Nanobody mutations against a phage integrase SAM-like domain

The target is the phage integrase SAM-like domain-containing protein from Flavobacterium saccharophilum.

Target sequence: MPSILKIYFYLKSEKVNRKDESPVYARLWHEQNSITIATGQYISKERWDFTDKLRTALRIGKEKELRKSLDNFELEIKNIFYGSFFRGHDFSLTKLKNEFIGKKNKERNHCSIDSANQY

Starting nanobody (the binder), numbered sequentially along the chain: QVQLVESGGGLVQAGDSLRLSCAASGRTFFVVFLGWFRQALGKEREFVAVINVLNDRTYYTDSVKGRFTISRDNAKNTVYLQMNSLKPEDTAVYYCARREGGGWGSPYGPEKYDYWGQGTQVTVSS

In silico complex, binder last:
Amino acid sequence: MPSILKIYFYLKSEKVNRKDESPVYARLWHEQNSITIATGQYISKERWDFTDKLRTALRIGKEKELRKSLDNFELEIKNIFYGSFFRGHDFSLTKLKNEFIGKKNKERNHCSIDSANQY
Amino acid sequence: QVQLVESGGGLVQAGDSLRLSCAASGRTFFVVFLGWFRQALGKEREFVAVINVLNDRTYYTDSVKGRFTISRDNAKNTVYLQMNSLKPEDTAVYYCARREGGGWGSPYGPEKYDYWGQGTQVTVSS
Repeated sequence: MPSILKIYFYLKSEKVNRKDESPVYARLWHEQNSITIATGQYISKERWDFTDKLRTALRIGKEKELRKSLDNFELEIKNIFYGSFFRGHDFSLTKLKNEFIGKKNKERNHCSIDSANQY
Repeated sequence: QVQLVESGGGLVQAGDSLRLSCAASGRTFFVVFLGWFRQALGKEREFVAVINVLNDRTYYTDSVKGRFTISRDNAKNTVYLQMNSLKPEDTAVYYCARREGGGWGSPYGPEKYDYWGQGTQVTVSS
């Protein structure tokens, strides 16, 4: 593959919900272009700073689930980027984002334990 | 293609101040962390201070908190380290470092940094 997609997850710490948590965003780069996608995940600044020390930084169940969610996010994005969707299409980060969001919407509509089922 | 050039090092007395500069050239995208590591004689390279360019958050090693300040000038592609109240223990070669995207994680480990400058010597005499 001559072209590379890079992804980095970061906290938009200026946005804070009522639980003192900030949203996790993904920055995607392809060559000189970039785009930002909300992950839908939230965590406090304190816990975010603690999460990444080697592979042992995540020590409680909620933060282990965050790691799994971000790993799945990255896998899905890369599967679209390297997969057949761009066969016969011009690539853009906007098209990549739109396809990813479309897949997430289909997954949410199919899932029997979404927020409508209450937790 | 990415080059980092440090300047501002030198010989100073304990209690003095110095300001290090790191001018970056080449590709401006993919960058996540910019900042400074140092290596004293006979020791391993250690984290000093970095800034996350995506959210402007700064990180400092404990021994420099309150004395050192990292900043950057986006227009000039330059990161600065203001070093106040210098101590002989701050004597080291100071390296500018750049970490690019890929995954997530803390800024502290030098092994995660993709580009390094040549270093500038800071010597603090008592």

All structures and binding changes here were computed by a model, and none was measured.

1. Two binder residues in CDR1 were mutated, Phe30 to Leu and Val31 to Thr. Phe30 had packed against target Lys6 and Trp29, while Val31 only grazed that tryptophan. The pair was predicted to be tolerated, scoring level with the starting design, which remained the incumbent. Leu30 kept the tryptophan contact but lost the lysine, and Thr31 made no stable contact. Binder Phe29 gained packing and a backbone hydrogen bond with target Trp29, while binder Arg27 approached the like-charged target Lys6. These gains and losses may have cancelled.

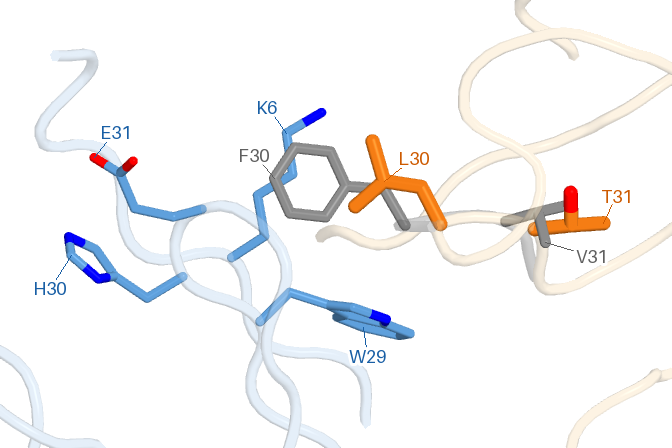
Phe30 to Leu and Val31 to Thr near target Lys6 and Trp29, with old side chains gray, new ones orange and target residues blue. In every panel, a dashed line is a polar contact in that particular model; the text follows the consensus of the predictions, so the two can differ.

2. Binder Phe30 to Met was paired with Gly101 to Val. Phe30 lay against target Lys6 and Trp29, and Gly101, in CDR3, brushed target Lys6, Ile7, Tyr8 and Trp29. Predicted affinity decreased sharply. The model could not place the variant reliably, so its contacts were unknown. Valine may have crowded a spot where glycine passed close to the target.

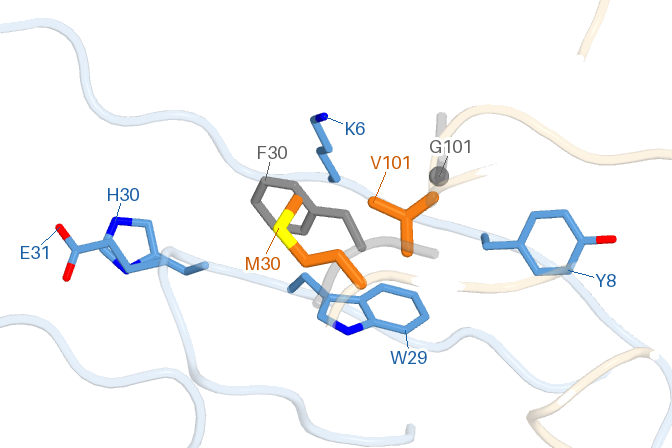
Phe30 to Met and Gly101 to Val, with target Lys6, Tyr8 and Trp29.

3. The mutations were Leu54 to Ile and Gly101 to Leu. Binder Leu54, in CDR2, rested on target Tyr8, Tyr10, Arg27 and Trp29, and Gly101 lightly touched the same sheet. This was a much poorer predicted binder, with no dependable placement. Isoleucine branches nearer the backbone than leucine and may have fitted differently, while position 101 gained considerable bulk.

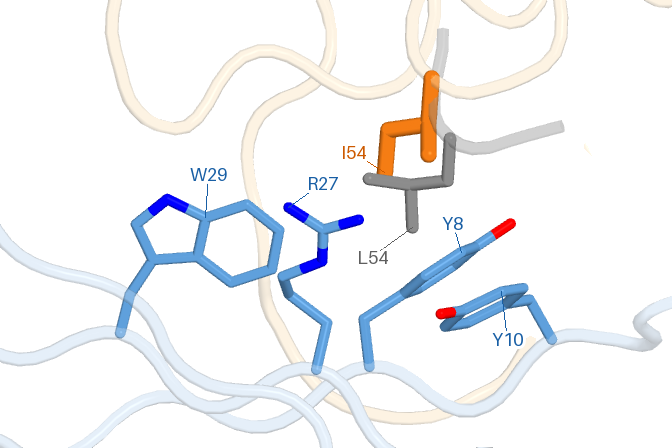
Leu54 to Ile among target Tyr8, Tyr10, Arg27 and Trp29.

4. This trial combined Leu54 to Phe with Gly105 to Glu. Leu54 sat on the target's aromatic patch, and the backbone of binder Gly105 hydrogen-bonded to target Tyr8. The predicted effect was strongly negative. No trustworthy complex emerged, but both mutations added volume at existing contacts, and either could have disturbed the fit.

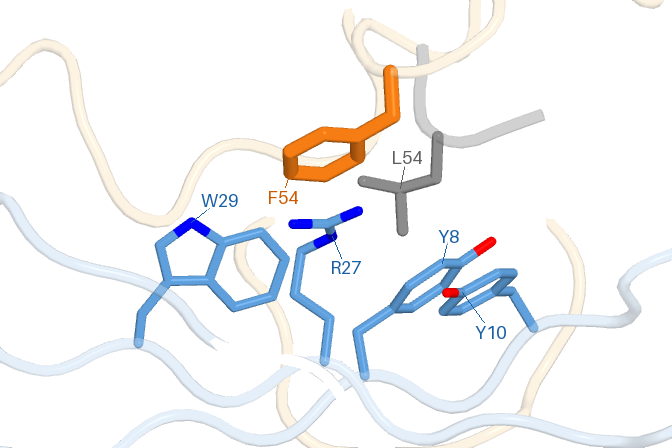
Leu54 to Phe beside target Tyr8, Tyr10, Arg27 and Trp29.

5. Phe30 to Tyr came with Gly101 to Thr. Both original binder residues met target Lys6 and Trp29, the glycine only faintly. The variant scored below the incumbent in predicted binding, and its position was uncertain. Tyrosine preserved the aromatic ring, which made the branched threonine a plausible cause, although the two were not separated.

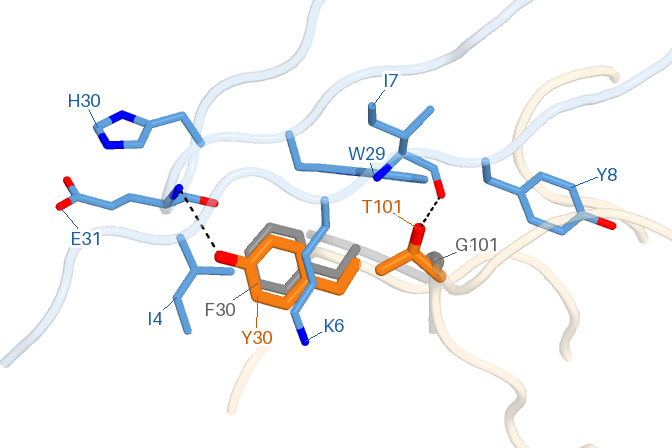
Phe30 to Tyr and Gly101 to Thr near target Lys6, Ile7, Tyr8 and Trp29.

6. The binder received Phe29 to His and Gly101 to Glu. Phe29, in CDR1, had leaned on the target loop residues Glu31 and Gln32, while Gly101 skimmed the sheet. Together the mutations were predicted to be severely damaging. No new contacts could be assigned, but forcing a charged side chain into glycine's small space could have been costly.

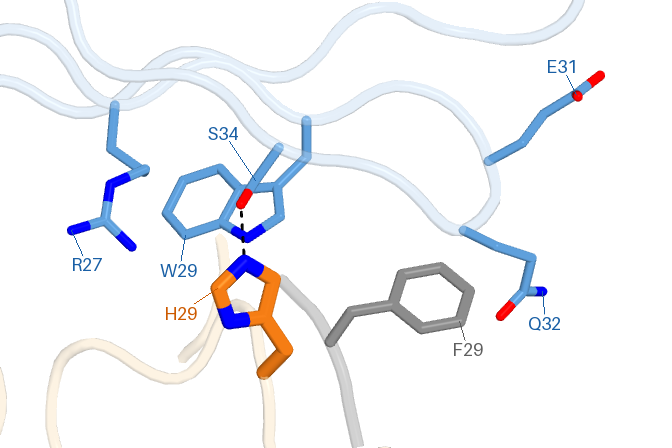
Phe29 to His near target Trp29, Glu31 and Gln32.

7. Phe29 to Met was tested alongside Arg99 to Glu. Binder Phe29 packed on target Glu31 and Gln32, and Arg99, in CDR3, made slight contact with target Tyr8. Predicted affinity decreased, and the model settled on no clear arrangement. Reversing the charge next to binder Glu100 might have unsettled CDR3, but there were no contacts to support an explanation.

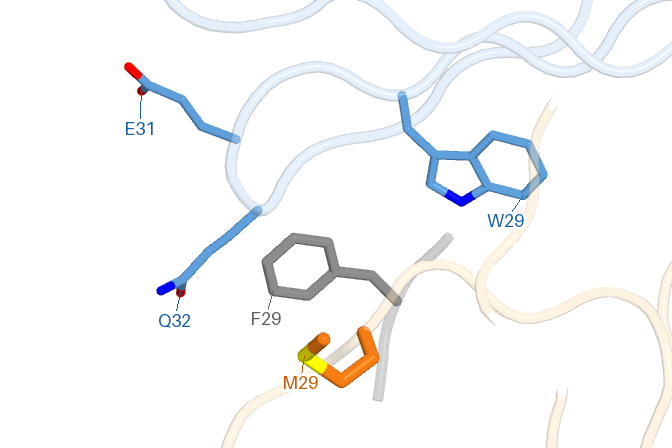
Phe29 to Met with target Trp29, Glu31 and Gln32.

8. Two CDR3 mutations were made, Glu100 to Trp and Trp104 to Asp. Glu100 only grazed target Lys6, whereas Trp104 packed extensively against target Phe9, Trp48, Thr51, Arg67 and Leu70. The variant scored far below the incumbent in predicted binding and could not be placed convincingly. A short aspartate probably could not replace the tryptophan's packing, and it would have brought negative charge near target Asp71 and Glu74.

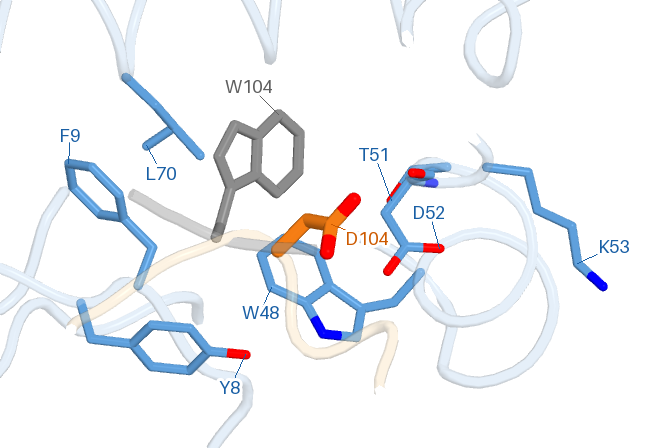
Trp104 to Asp, overlaid on the incumbent's pose, with target Phe9, Trp48, Thr51 and Leu70.

9. Asn52 to Tyr accompanied Ser106 to Glu. Binder Asn52, in CDR2, lay just within reach of target Tyr8. Ser106, in CDR3, packed on target Asp52 and hydrogen-bonded to it through both backbone and side chain. The predicted effect was large and negative, with no reliable structure. Glutamate would be expected to repel that aspartate, and the tyrosine may also have been too bulky.

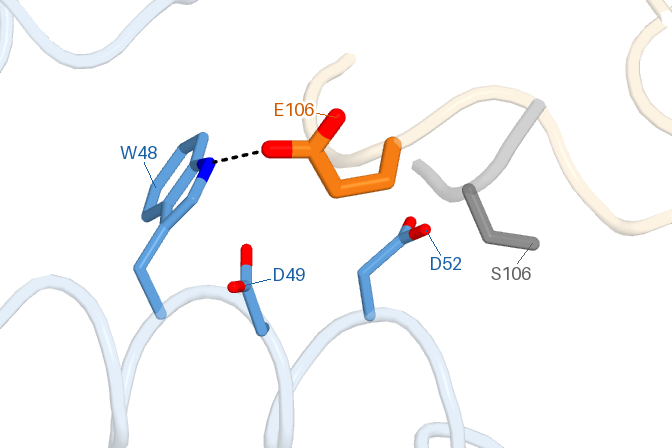
Ser106 to Glu near target Trp48, Asp49 and Asp52.

10. Here the mutations were Arg57 to Asn and Gly102 to Ile. Binder Arg57, in CDR2, formed a salt bridge with target Asp49, and Gly102, in CDR3, paired backbone to backbone with target Ile7. Predicted affinity decreased steeply, and the binding geometry was unresolved. Asparagine could not form the salt bridge, and isoleucine may have obstructed the close approach that backbone pairing needs.

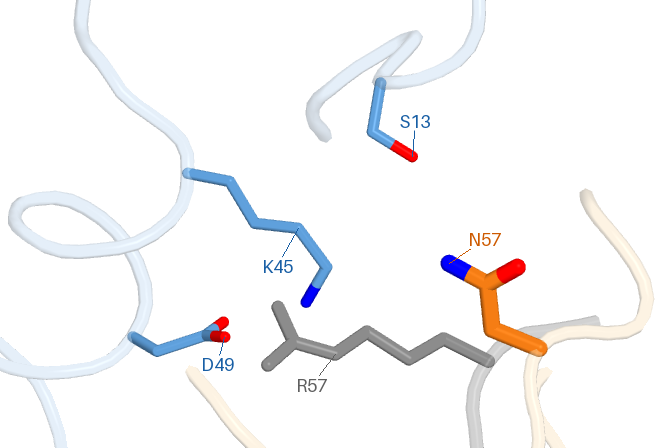
Arg57 to Asn with target Ser13, Lys45 and Asp49.

11. Asn52 to Asp was combined with Gly101 to Gln. Both original binder residues touched target Tyr8 only lightly. The result was a far poorer predicted binder, lacking a credible pose. Sparse contacts evidently did not guarantee freedom to mutate: the glycine may have mattered for its small size or flexibility, though the new charge at position 52 could also have contributed.

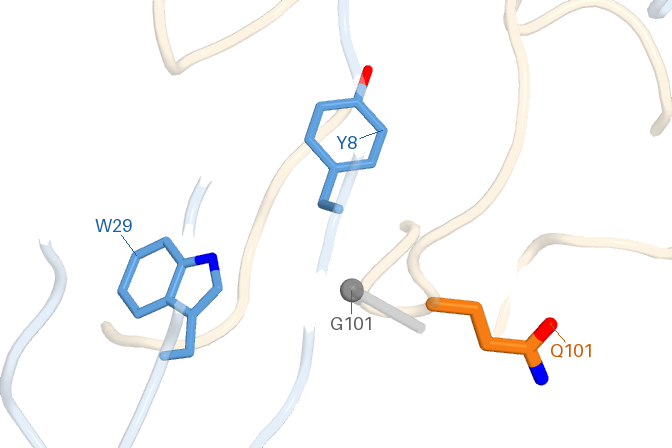
Gly101 to Gln beside target Tyr8 and Trp29.

12. Leu54 to Ile was tried with Trp104 to Phe. Binder Leu54 covered the target patch around Tyr10 and Trp29, and Trp104 nestled among target residues including Phe9, Trp48 and Leu70. The pair was predicted to be damaging, and the complex was poorly defined. Both replacements stayed hydrophobic, which suggested that shape mattered at one or both sites.

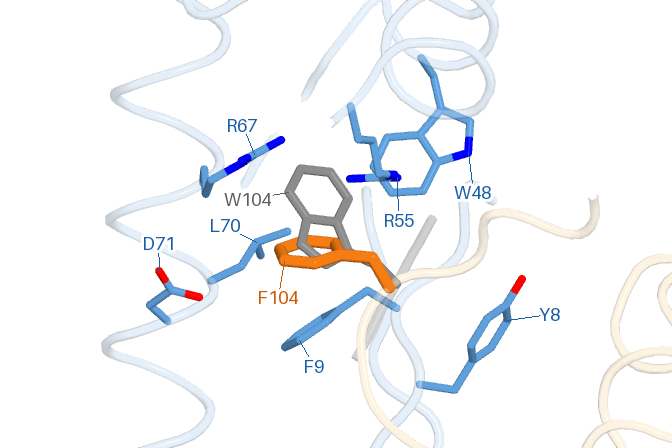
Trp104 to Phe near target Phe9, Trp48, Arg67 and Leu70.

13. Phe30 to Gly was made together with Asn55 to Asp. Binder Phe30 packed on target Lys6 and Trp29, and Asn55, in CDR2, hydrogen-bonded to the backbone of target Leu11. Predicted binding scored below the incumbent's, without a clear placement. Glycine removed the packing side chain entirely, and aspartate lacks asparagine's side-chain hydrogen-bond donor, so either loss could have been responsible.

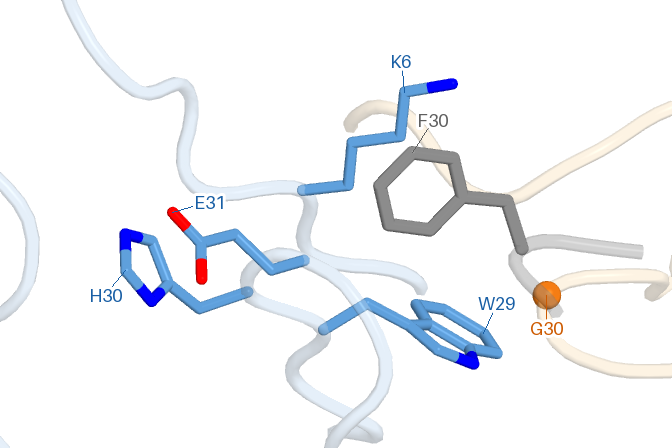
Phe30 to Gly near target Lys6, Trp29 and Glu31.

14. The mutations were Gly101 to Asp and Gly103 to Ala, both in CDR3. Gly101 skimmed the target sheet, while Gly103 made backbone hydrogen bonds with the backbones of target Ile7 and Phe9. The prediction was that this would be highly damaging, and no secure pose was found. Even small side chains may have prevented this glycine-rich stretch from lying along the target strand.

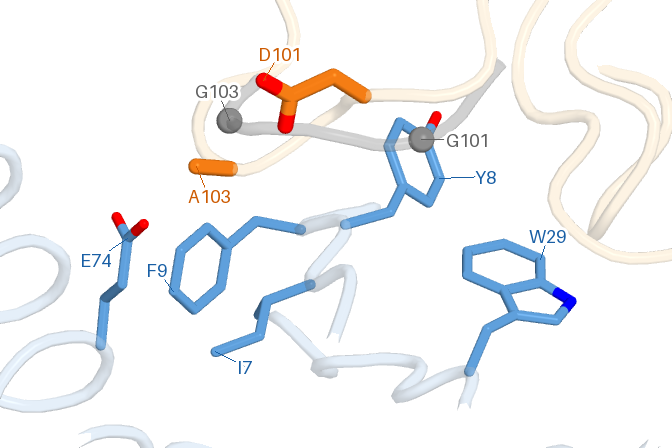
Gly103 to Ala and Gly101 to Asp with target Ile7, Tyr8, Phe9 and Trp29.

15. Phe29 to Asn was paired with Arg57 to Asp. Binder Phe29 had rested on target Glu31 and Gln32, and Arg57 had formed its salt bridge with target Asp49. Predicted affinity increased, and both mutations were carried forward in a new incumbent. Asn29 hydrogen-bonded to the backbone of target Glu31. Asp57 made a salt bridge with target Lys45 and a hydrogen bond with target Ser13. Binder Tyr59 gained packing and a hydrogen bond with target Asp49, while Leu54 lost its packing on target Tyr8. Because the target offered both charges near position 57, reversing the binder's charge could exchange one partner for another. The added polar contacts probably helped, though neither mutation could be credited alone.

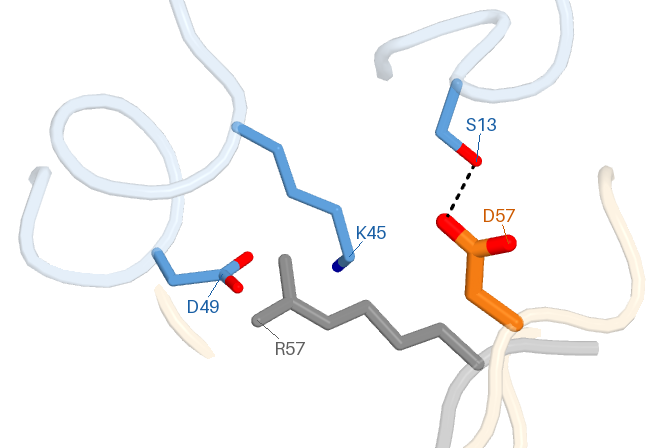
Arg57 to Asp among target Ser13, Lys45 and Asp49.

16. Trp104 to Arg and Ser106 to Gly were introduced into the incumbent. There, binder Trp104 packed on target Phe9, Trp48, Thr51, Arg55, Arg67 and Leu70, and its backbone hydrogen-bonded to target Arg55. Ser106 hydrogen-bonded to target Asp52 and, through its backbone, to target Thr51. The pair was predicted to be strongly advantageous, and this variant became the incumbent. Arg104 kept the packing on target Phe9 and formed salt bridges with target Asp71 and Glu74, while Gly106 made a backbone hydrogen bond to target Asp52. Binder Tyr59 lost its packing on target Asp49, Gly103 its backbone bond to target Ile7, and Lys112 its salt bridge with target Asp52. Arginine's long, positively tipped side chain seemed well suited to reaching past a ring to an acidic helix, and glycine may have let the loop adjust. Their contributions were not separated.

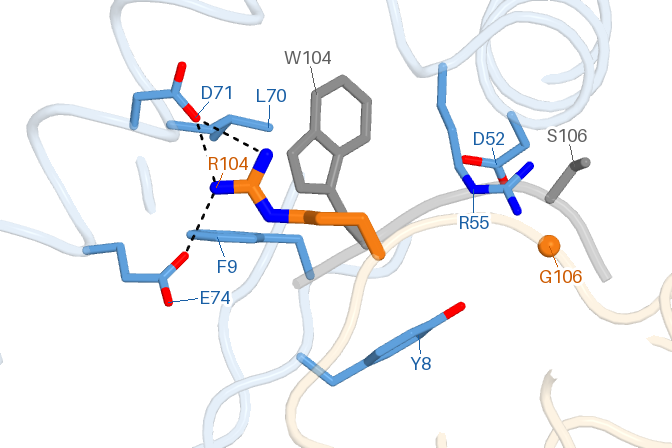
Trp104 to Arg and Ser106 to Gly with target Phe9, Asp52, Asp71 and Glu74.

17. Two CDR2 mutations followed, Leu54 to Asn and Tyr59 to Phe. Leu54 packed on target Tyr10, Arg27 and Trp29, and Tyr59 now only brushed target Lys45 and Asp49. The variant was a much poorer predicted binder than the incumbent. Asn54 retained packing on target Tyr10 and Arg27 and hydrogen-bonded to the arginine, but lost target Trp29. Phe59 remained peripheral, while binder Arg104 and Tyr108 gained packing on target Asp71 and Asp52, respectively. The new hydrogen bond probably did not repay the lost hydrophobic contact, although removing the tyrosine hydroxyl may also have mattered.

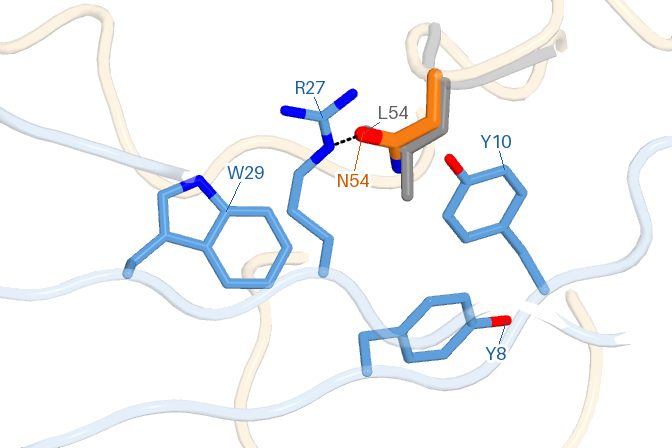
Leu54 to Asn with target Tyr8, Tyr10, Arg27 and Trp29.

18. Arg99 to Pro was combined with Gly101 to Ala. Both original CDR3 residues lightly touched target Tyr8, and Gly101 also grazed target Lys6, Ile7 and Trp29. Predicted affinity decreased greatly relative to the incumbent, with no dependable pose. Proline restricts the backbone and alanine is less flexible than glycine, so either may have distorted the loop.

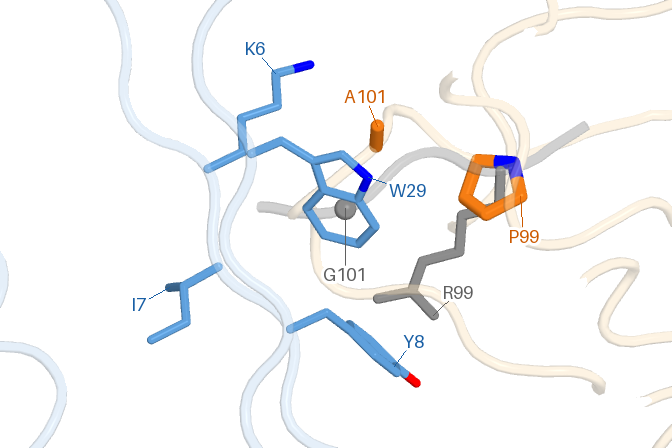
Gly101 to Ala and Arg99 to Pro, overlaid on the incumbent's pose, with target Lys6, Ile7, Tyr8 and Trp29.

The best design came from trial 16 and carried Phe29 to Asn, Arg57 to Asp, Trp104 to Arg and Ser106 to Gly. It was a far better predicted binder than the starting nanobody, with moderate confidence in its modelled interface.

Final sequence: QVQLVESGGGLVQAGDSLRLSCAASGRTNFVVFLGWFRQALGKEREFVAVINVLNDDTYYTDSVKGRFTISRDNAKNTVYLQMNSLKPEDTAVYYCARREGGGRGGPYGPEKYDYWGQGTQVTVSS

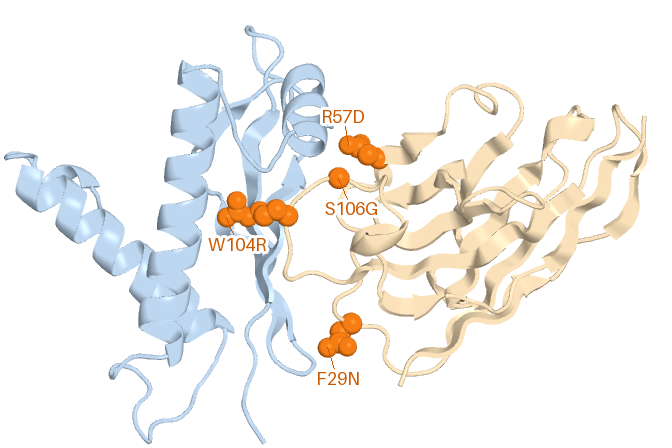
The whole final complex, with the target pale blue, the binder pale orange and the side chains differing from the start as orange spheres.

The predictions favored a glycine-rich CDR3 lying against the target sheet, with backbone hydrogen bonds from binder Gly102, Gly105 and Gly106 to target Ile7, Tyr8 and Asp52, respectively. They also favored hydrophobic cover for the target's aromatic patch: binder Phe30, Val32 and Leu54 on target Trp29, and Val32 and Phe33 on target Tyr8. Leucine appeared tolerable at position 30.

Around this core, the favored design matched the target's charges. Binder Arg104 faced target Asp71 and Glu74, Asp57 faced target Lys45, and Glu100 faced target Lys6. Asparagines at binder positions 29 and 55 hydrogen-bonded to the target backbone, and Tyr108 packed on target Lys53.

The predictions argued against replacing binder Gly101, Gly102, Gly103, Gly105 or Leu54, and against acidic side chains at positions 104 and 106. Since every trial changed two residues, these preferences remained inferences about single positions. The most repeated warning concerned Gly101: every variant that gave it a side chain was a poorer predicted binder.